The target was a DUF982 domain-containing protein from Mesorhizobium sediminum.

Target sequence: MRNAAFQRPVTVLVGLGFPRSIASVREVFAYLEDVPRLLRDEVYHATCDACRDALTERCSPQEAHDVFVAYARRRGVLLDEPLATTGLRSQGQLVRT

Starting minibinder sequence: SPEEAAIRLFPASVRFLVGEKRRTGDKRRVRRVGEALERLMRAHGAAPPQLAAFRYVLRKLLQ

Folding the sequences together gives this model.
């Protein structure tokens, strides 16, 4: 599999809290190479496997995307698209939800 | 929130299944428990992408 781009990029926080957009399996690998060894748990390794499988067409890029999102959420580094209409009553209506 | 329990359940389930496969090699048990854990995540409101991620992991473990 040569096309491993995501339909929607995943935004994660890196370093001192800077956002980085991850838009493909190759970019996930670049991100994972910087993860300290102590933090490489079972979900980390599942993410590596998913990305490897997506590059070799053993799974879809969307499957690798979903596993990476689960990893980023577990690490607390996932910058979710906010549900802007939830809990924002004092800011009025957000018409571009 | 309902999703909070499912978020914590995902990594715990992966860790458990990986450990069970390593200790026993019993793929039929890994499948049964994995499918039960998926149903539990769904019952706790896991979003479709989280369930898809878990199904991928389970499929990988059963290879």

All structures and effects on binding were computed predictions, and none was measured.

The predicted change in binding for the binder substitution Y56H was a decrease. Neither the starting design nor this mutant could be placed confidently on the target, so no contact explained the cost of a smaller, more polar ring in helix 3. The starting sequence remained the working design.

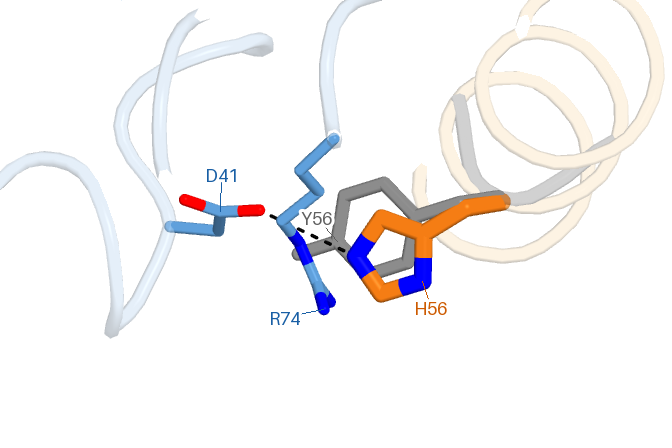
Y56H near target Asp41 and Arg74, with the old side chain in gray, the new one in orange and target residues in blue. These views use one predicted model apiece and draw its polar contacts as dashes; the discussion ignores those that don't recur across predictions.

It seemed that V14I+A53I+K60E, when placed in the working design, was unfavorable to predicted binding. The mutant enlarged nonpolar side chains in helices 1 and 3 and reversed a charge in helix 3. Its pose stayed uncertain, and the three effects could not be separated.

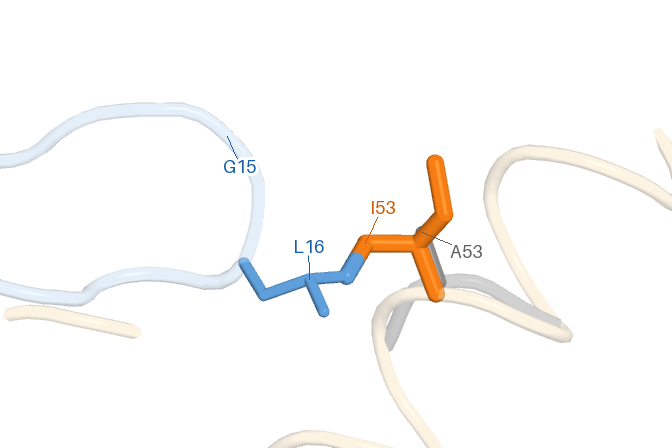
A53I near target Gly15 and Leu16.

A52K pushed modelled binding downward. A long, positive side chain replaced a methyl group in helix 3, but there were no reliable contacts to interpret.

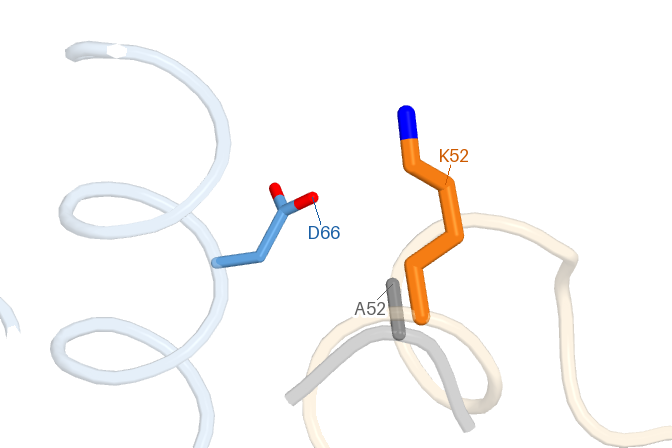
A52K near target Asp66.

For R59M, the computed change in binding was a decrease. Methionine kept a flexible chain in helix 3 but removed its positive charge, and the pose remained unresolved.

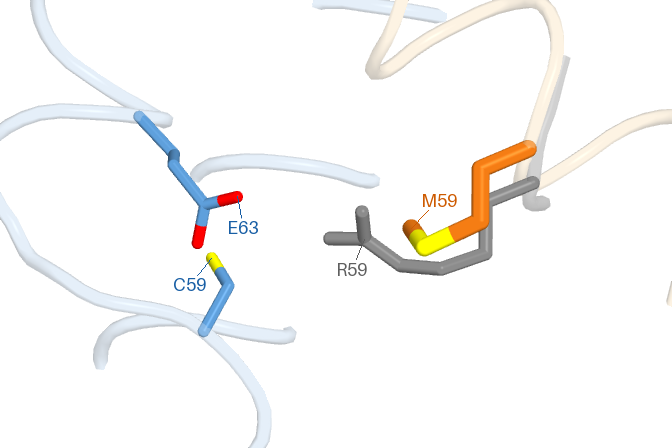
R59M near target Cys59 and Glu63.

R59E appeared unfavorable to predicted binding. No dependable pose emerged, but losses with both a neutral and an acidic replacement suggested that positive charge was useful at binder position 59.

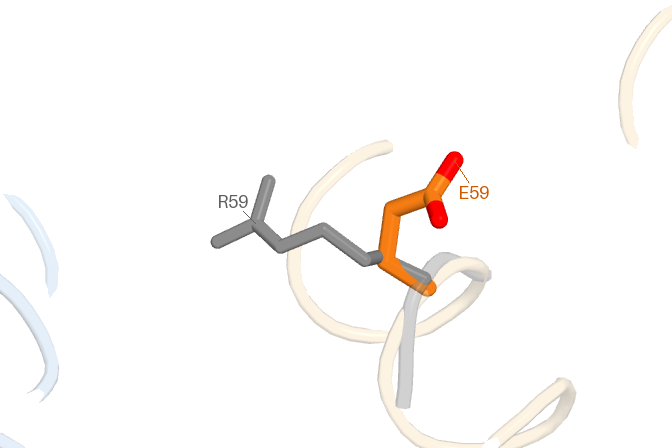
R59E, with no target residue close enough to draw.

Y56I moved expected binding downward, again without a trustworthy pose. Neither histidine nor the branched, aliphatic isoleucine had matched binder Tyr56, hinting that its large ring, its hydroxyl or both mattered.

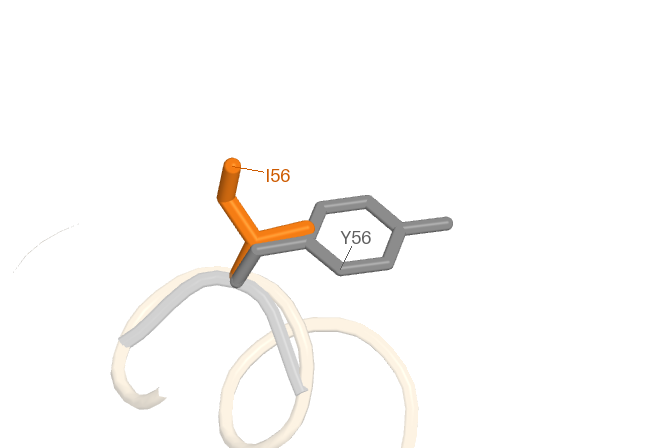
Y56I, with no target residue close enough to draw.

The predicted change in binding for F10I+A53L+R59K was essentially none, although contacts could now be assigned. In helix 3, binder Leu53 packed against target Val43, Ala46, Val67 and Tyr71, and binder Lys59 formed a salt bridge with target Glu63. In helix 1, binder Ile10 only grazed target Val43. The starting design was still retained.

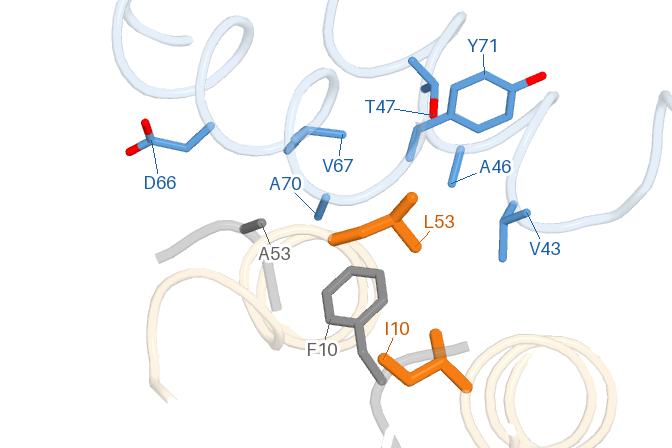
A53L and F10I near target Val43, Ala46, Val67 and Tyr71.

Placed alone in the working design, A53L seemed favorable to computed binding and was carried forward. The previously uncertain pose became defined, with binder Leu53 against target Val43, Val67, Ala70 and Tyr71. Leucine probably reached farther into this hydrophobic patch than alanine could. By comparison, F10I, R59K or both had apparently offset that benefit in the preceding mutant.

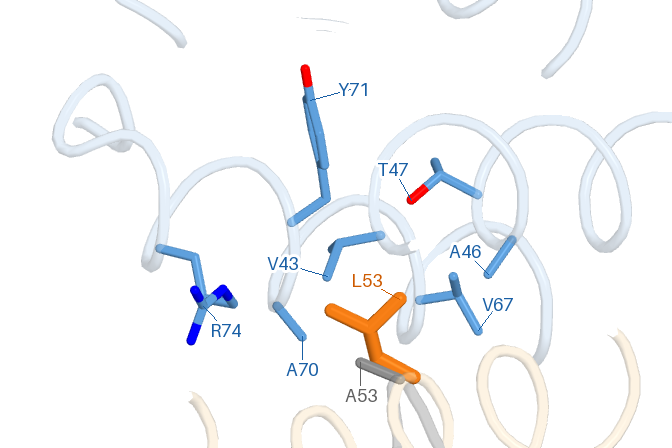
A53L near target Val43, Val67, Ala70 and Tyr71.

F10G+A52G+Q63S drove predicted binding sharply downward, and the pose became unreliable. Binder Phe10 had rested on target Val43 and Arg74, while binder Ala52 and the terminal Gln63 had lightly touched target Val67 and Asp49, respectively. Loss of the aromatic ring and the introduction of two helix-weakening glycines were both plausible causes.

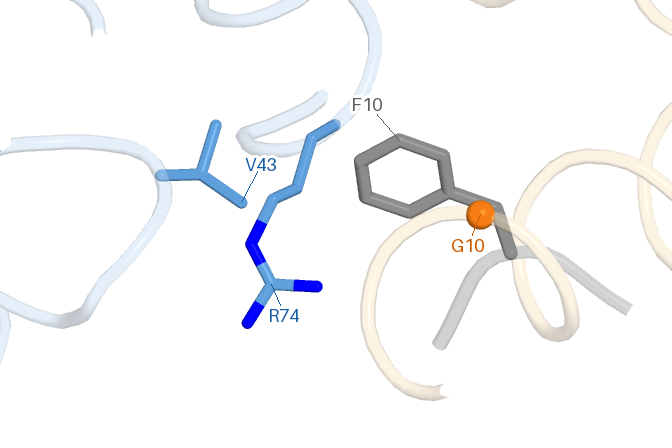
F10G near target Val43 and Arg74.

The modelled change in binding for V18I+A52I+R59E was a large decrease, with no dependable pose. Binder Val18 had packed against target Glu42, binder Ala52 had brushed target Val67, and binder Arg59 had formed a salt bridge with target Asp53. Glutamate would turn that attraction into repulsion, consistent with the loss for R59E alone, although the bulkier isoleucines may have contributed.

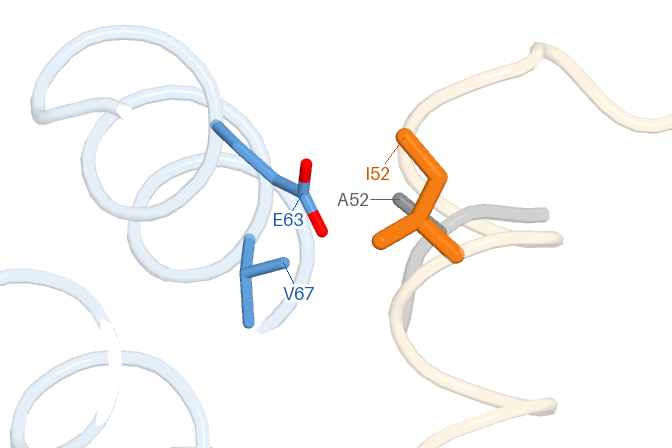
A52I near target Glu63 and Val67.

It seemed that E3R+R15S+E20V favored predicted binding, and this mutant became the working design. None of these helix 1 positions had held a steady target contact, and only binder Ser15 gained one, a hydrogen bond to target Arg74. Binder Val14 replaced Phe10 against that arginine, binder Pro49 gained target Val69, and binder Leu53 lost target Tyr71. Removing two glutamates may also have suited the acidic target surface, but no substitution was tested alone.

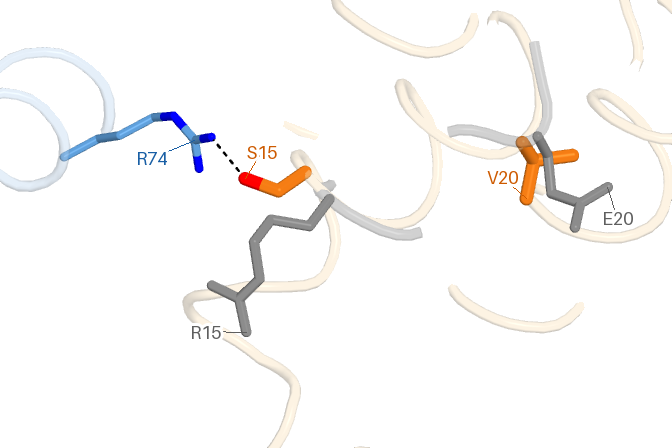
R15S and E20V, with target Arg74.

V18H+R55H+R59S pushed expected binding far downward and left the pose uncertain. Binder Val18 had only skimmed target Glu42, whereas binder Arg55 and Arg59 had formed salt bridges with target Glu63 and Asp53, respectively. A mostly neutral histidine and a short serine probably could not replace these charge pairs along helix 3.

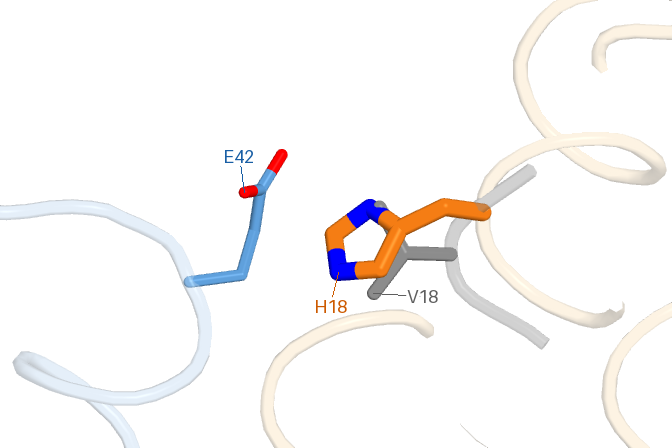
V18H near target Glu42.

For L53N, the predicted change in binding was a large decrease. Binder Leu53 had lain against target Val43 and Ala70, and the mutant could no longer be placed reliably. Asparagine is close to leucine in size, so the likely problem was burying a polar amide against a nonpolar surface.

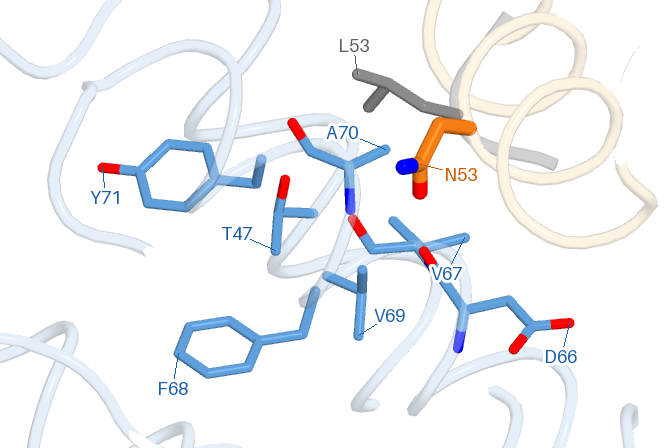
L53N near target Val67, Ala70 and Tyr71.

In the working design, P11A appeared favorable to modelled binding and was kept. Binder Pro11 had scarcely reached target Arg74, whereas Ala11 packed against it, as did binder Ile7. Binder Phe10 gained target Val43, and binder Arg3 approached the like-charged target Arg73. In exchange, binder Val14, Pro49 and Leu53 lost target Arg74, Asp66 and Val43, respectively. Alanine restores the backbone hydrogen-bond donor that proline lacks, which may have helped helix 1 sit more regularly against the target.

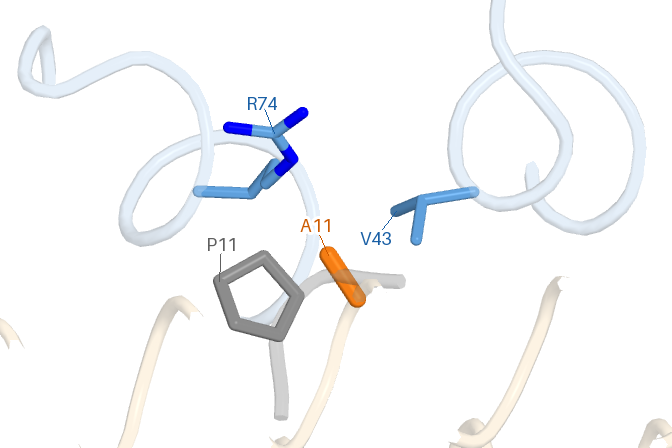
P11A near target Val43 and Arg74.

L53A sent computed binding downward. Binder Leu53 had contacted target Ala46, Val67 and Ala70, while Ala53 lay against target Asp66 and Val67. Binder Pro49 also lost target Val69 and Ala70. New packing of binder Ile7 on target Arg73, and of binder Tyr56 on target Cys59 and Val67, apparently did not repay the reduced hydrophobic coverage in this background.

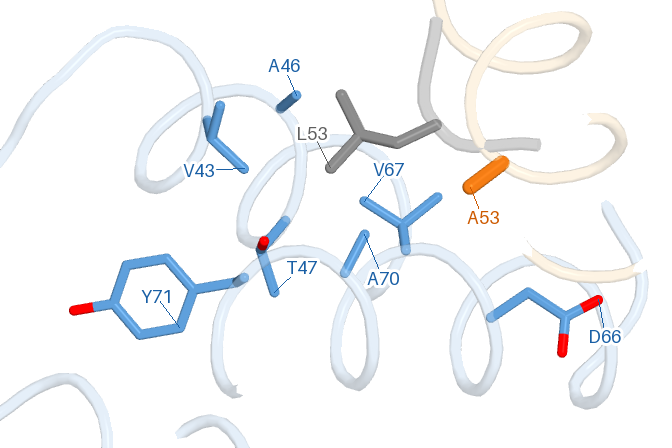
L53A near target Ala46, Asp66, Val67 and Ala70.

The predicted change in binding for R22H was a decrease. In helix 1, binder His22 formed a hydrogen bond with target Glu42, which Arg22 had only grazed. Binder Pro49 regained target Asp66, and binder Leu53 regained target Val43 and Tyr71. However, binder Ile7 lost target Arg74, and binder Phe10 lost target Val43 and Ala70, suggesting that this helix 1 packing outweighed the gains.

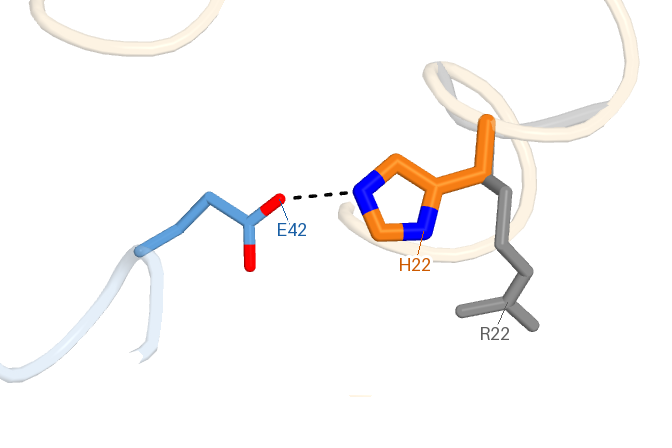
R22H near target Glu42.

R3K+A47L+Y56R seemed strongly unfavorable to expected binding and gave no reliable pose. Binder Arg3 and the loop residue Ala47 had merely been close to target Arg73. Binder Tyr56, in contrast, had packed against target Asp49 and Ala50 and hydrogen-bonded to their backbone and to target Asp53. Its loss was the likeliest cause, given the earlier histidine and isoleucine mutants, though it was not isolated here.

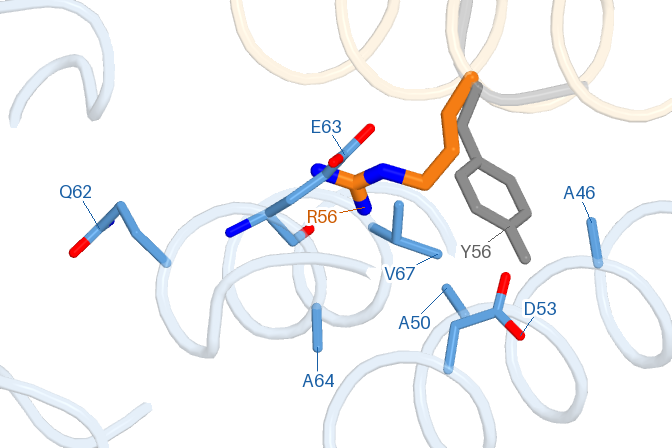
Y56R near target Ala50, Asp53, Glu63 and Val67.

V18T+A47S+L53A pushed predicted binding upward and became the working design. Binder Thr18 kept valine's packing against target Glu42, and binder Ser47 kept alanine's marginal contact with target Arg73. Binder Ala53 retained target Val67 but gave up Ala46 and Ala70. Binder Pro49 traded target Ala70 for Asp66, which binder Ala52 also reached, and binder Ile7 gained target Arg73. Because L53A alone had been unfavorable, one or both new hydroxyl side chains presumably compensated, perhaps by suiting their charged neighbors. The contacts did not show how.

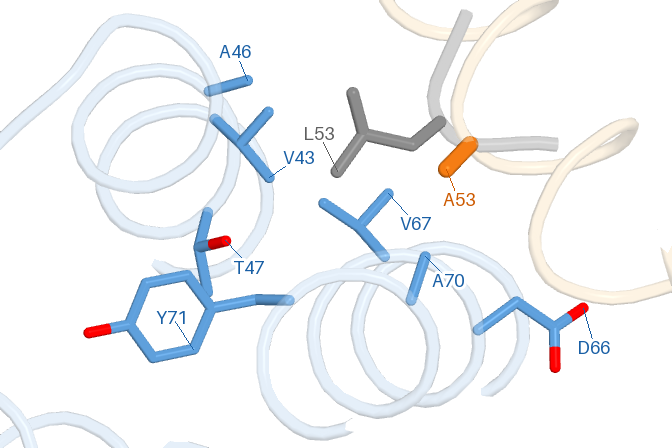
L53A near target Ala46, Asp66, Val67 and Ala70.

The computed change in binding for R3H+S15N+T18L was a large decrease, and the pose became indeterminate. Binder Arg3, although near target Arg73, had formed a salt bridge with target Asp80. Binder Ser15 had brushed target Glu42, and binder Thr18 had packed against it. Losing the salt bridge or crowding the glutamate with larger side chains could each have explained the result.

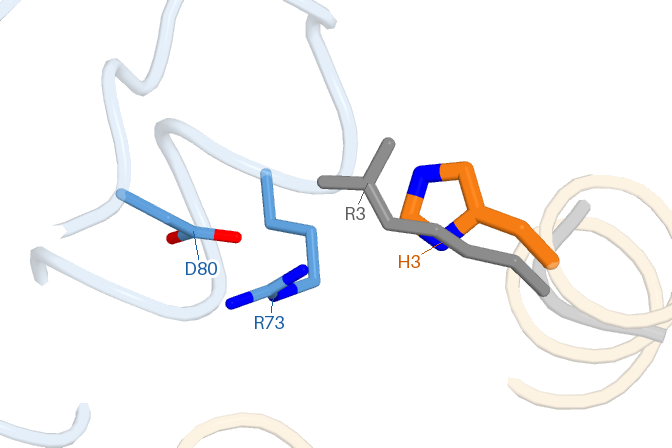
R3H near target Arg73 and Asp80.

The best design overall carried E3R+P11A+R15S+V18T+E20V+A47S, with position 53 returned to alanine. It had a confidently modelled interface and was predicted to bind far better than the starting design.

Final sequence: SPREAAIRLFAASVSFLTGVKRRTGDKRRVRRVGEALERLMRAHGASPPQLAAFRYVLRKLLQ

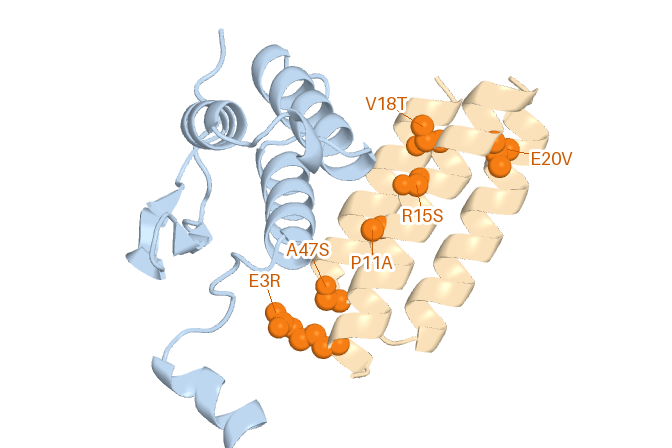
The final complex, with the target in pale blue, the binder in pale orange and side chains that differ from the start as orange spheres.

The predictions favored a binder that laid helices 1 and 3 over the nonpolar patch around target Val43, Val67 and Ala70 and met the surrounding acids with positive charges. On helix 3, they favored Tyr56 for combined packing and hydrogen bonding, with Arg59 and Lys60 paired in the final model with target Glu63 and Asp53. Binder Pro49 and Ala52 supplied compact packing against target Asp66. Binder position 53 suited a nonpolar residue: leucine outperformed alanine in both direct comparisons, although alanine served well alongside Thr18 and Ser47.

On helix 1, the favored arrangement set binder Phe10 and Val14 against target Val43, binder Ile7 and Ala11 against target Arg74, a compact binder Thr18 beside target Glu42, and binder Arg3 near target Asp80. Single substitutions in the binder argued against replacing Tyr56, removing or reversing the charge at 59, or using asparagine at 53, lysine at 52, histidine at 22 or proline at 11. Glycines at 10 and 52 and larger residues at 18 were also predicted to be unfavorable, but were tested only in combination with other substitutions.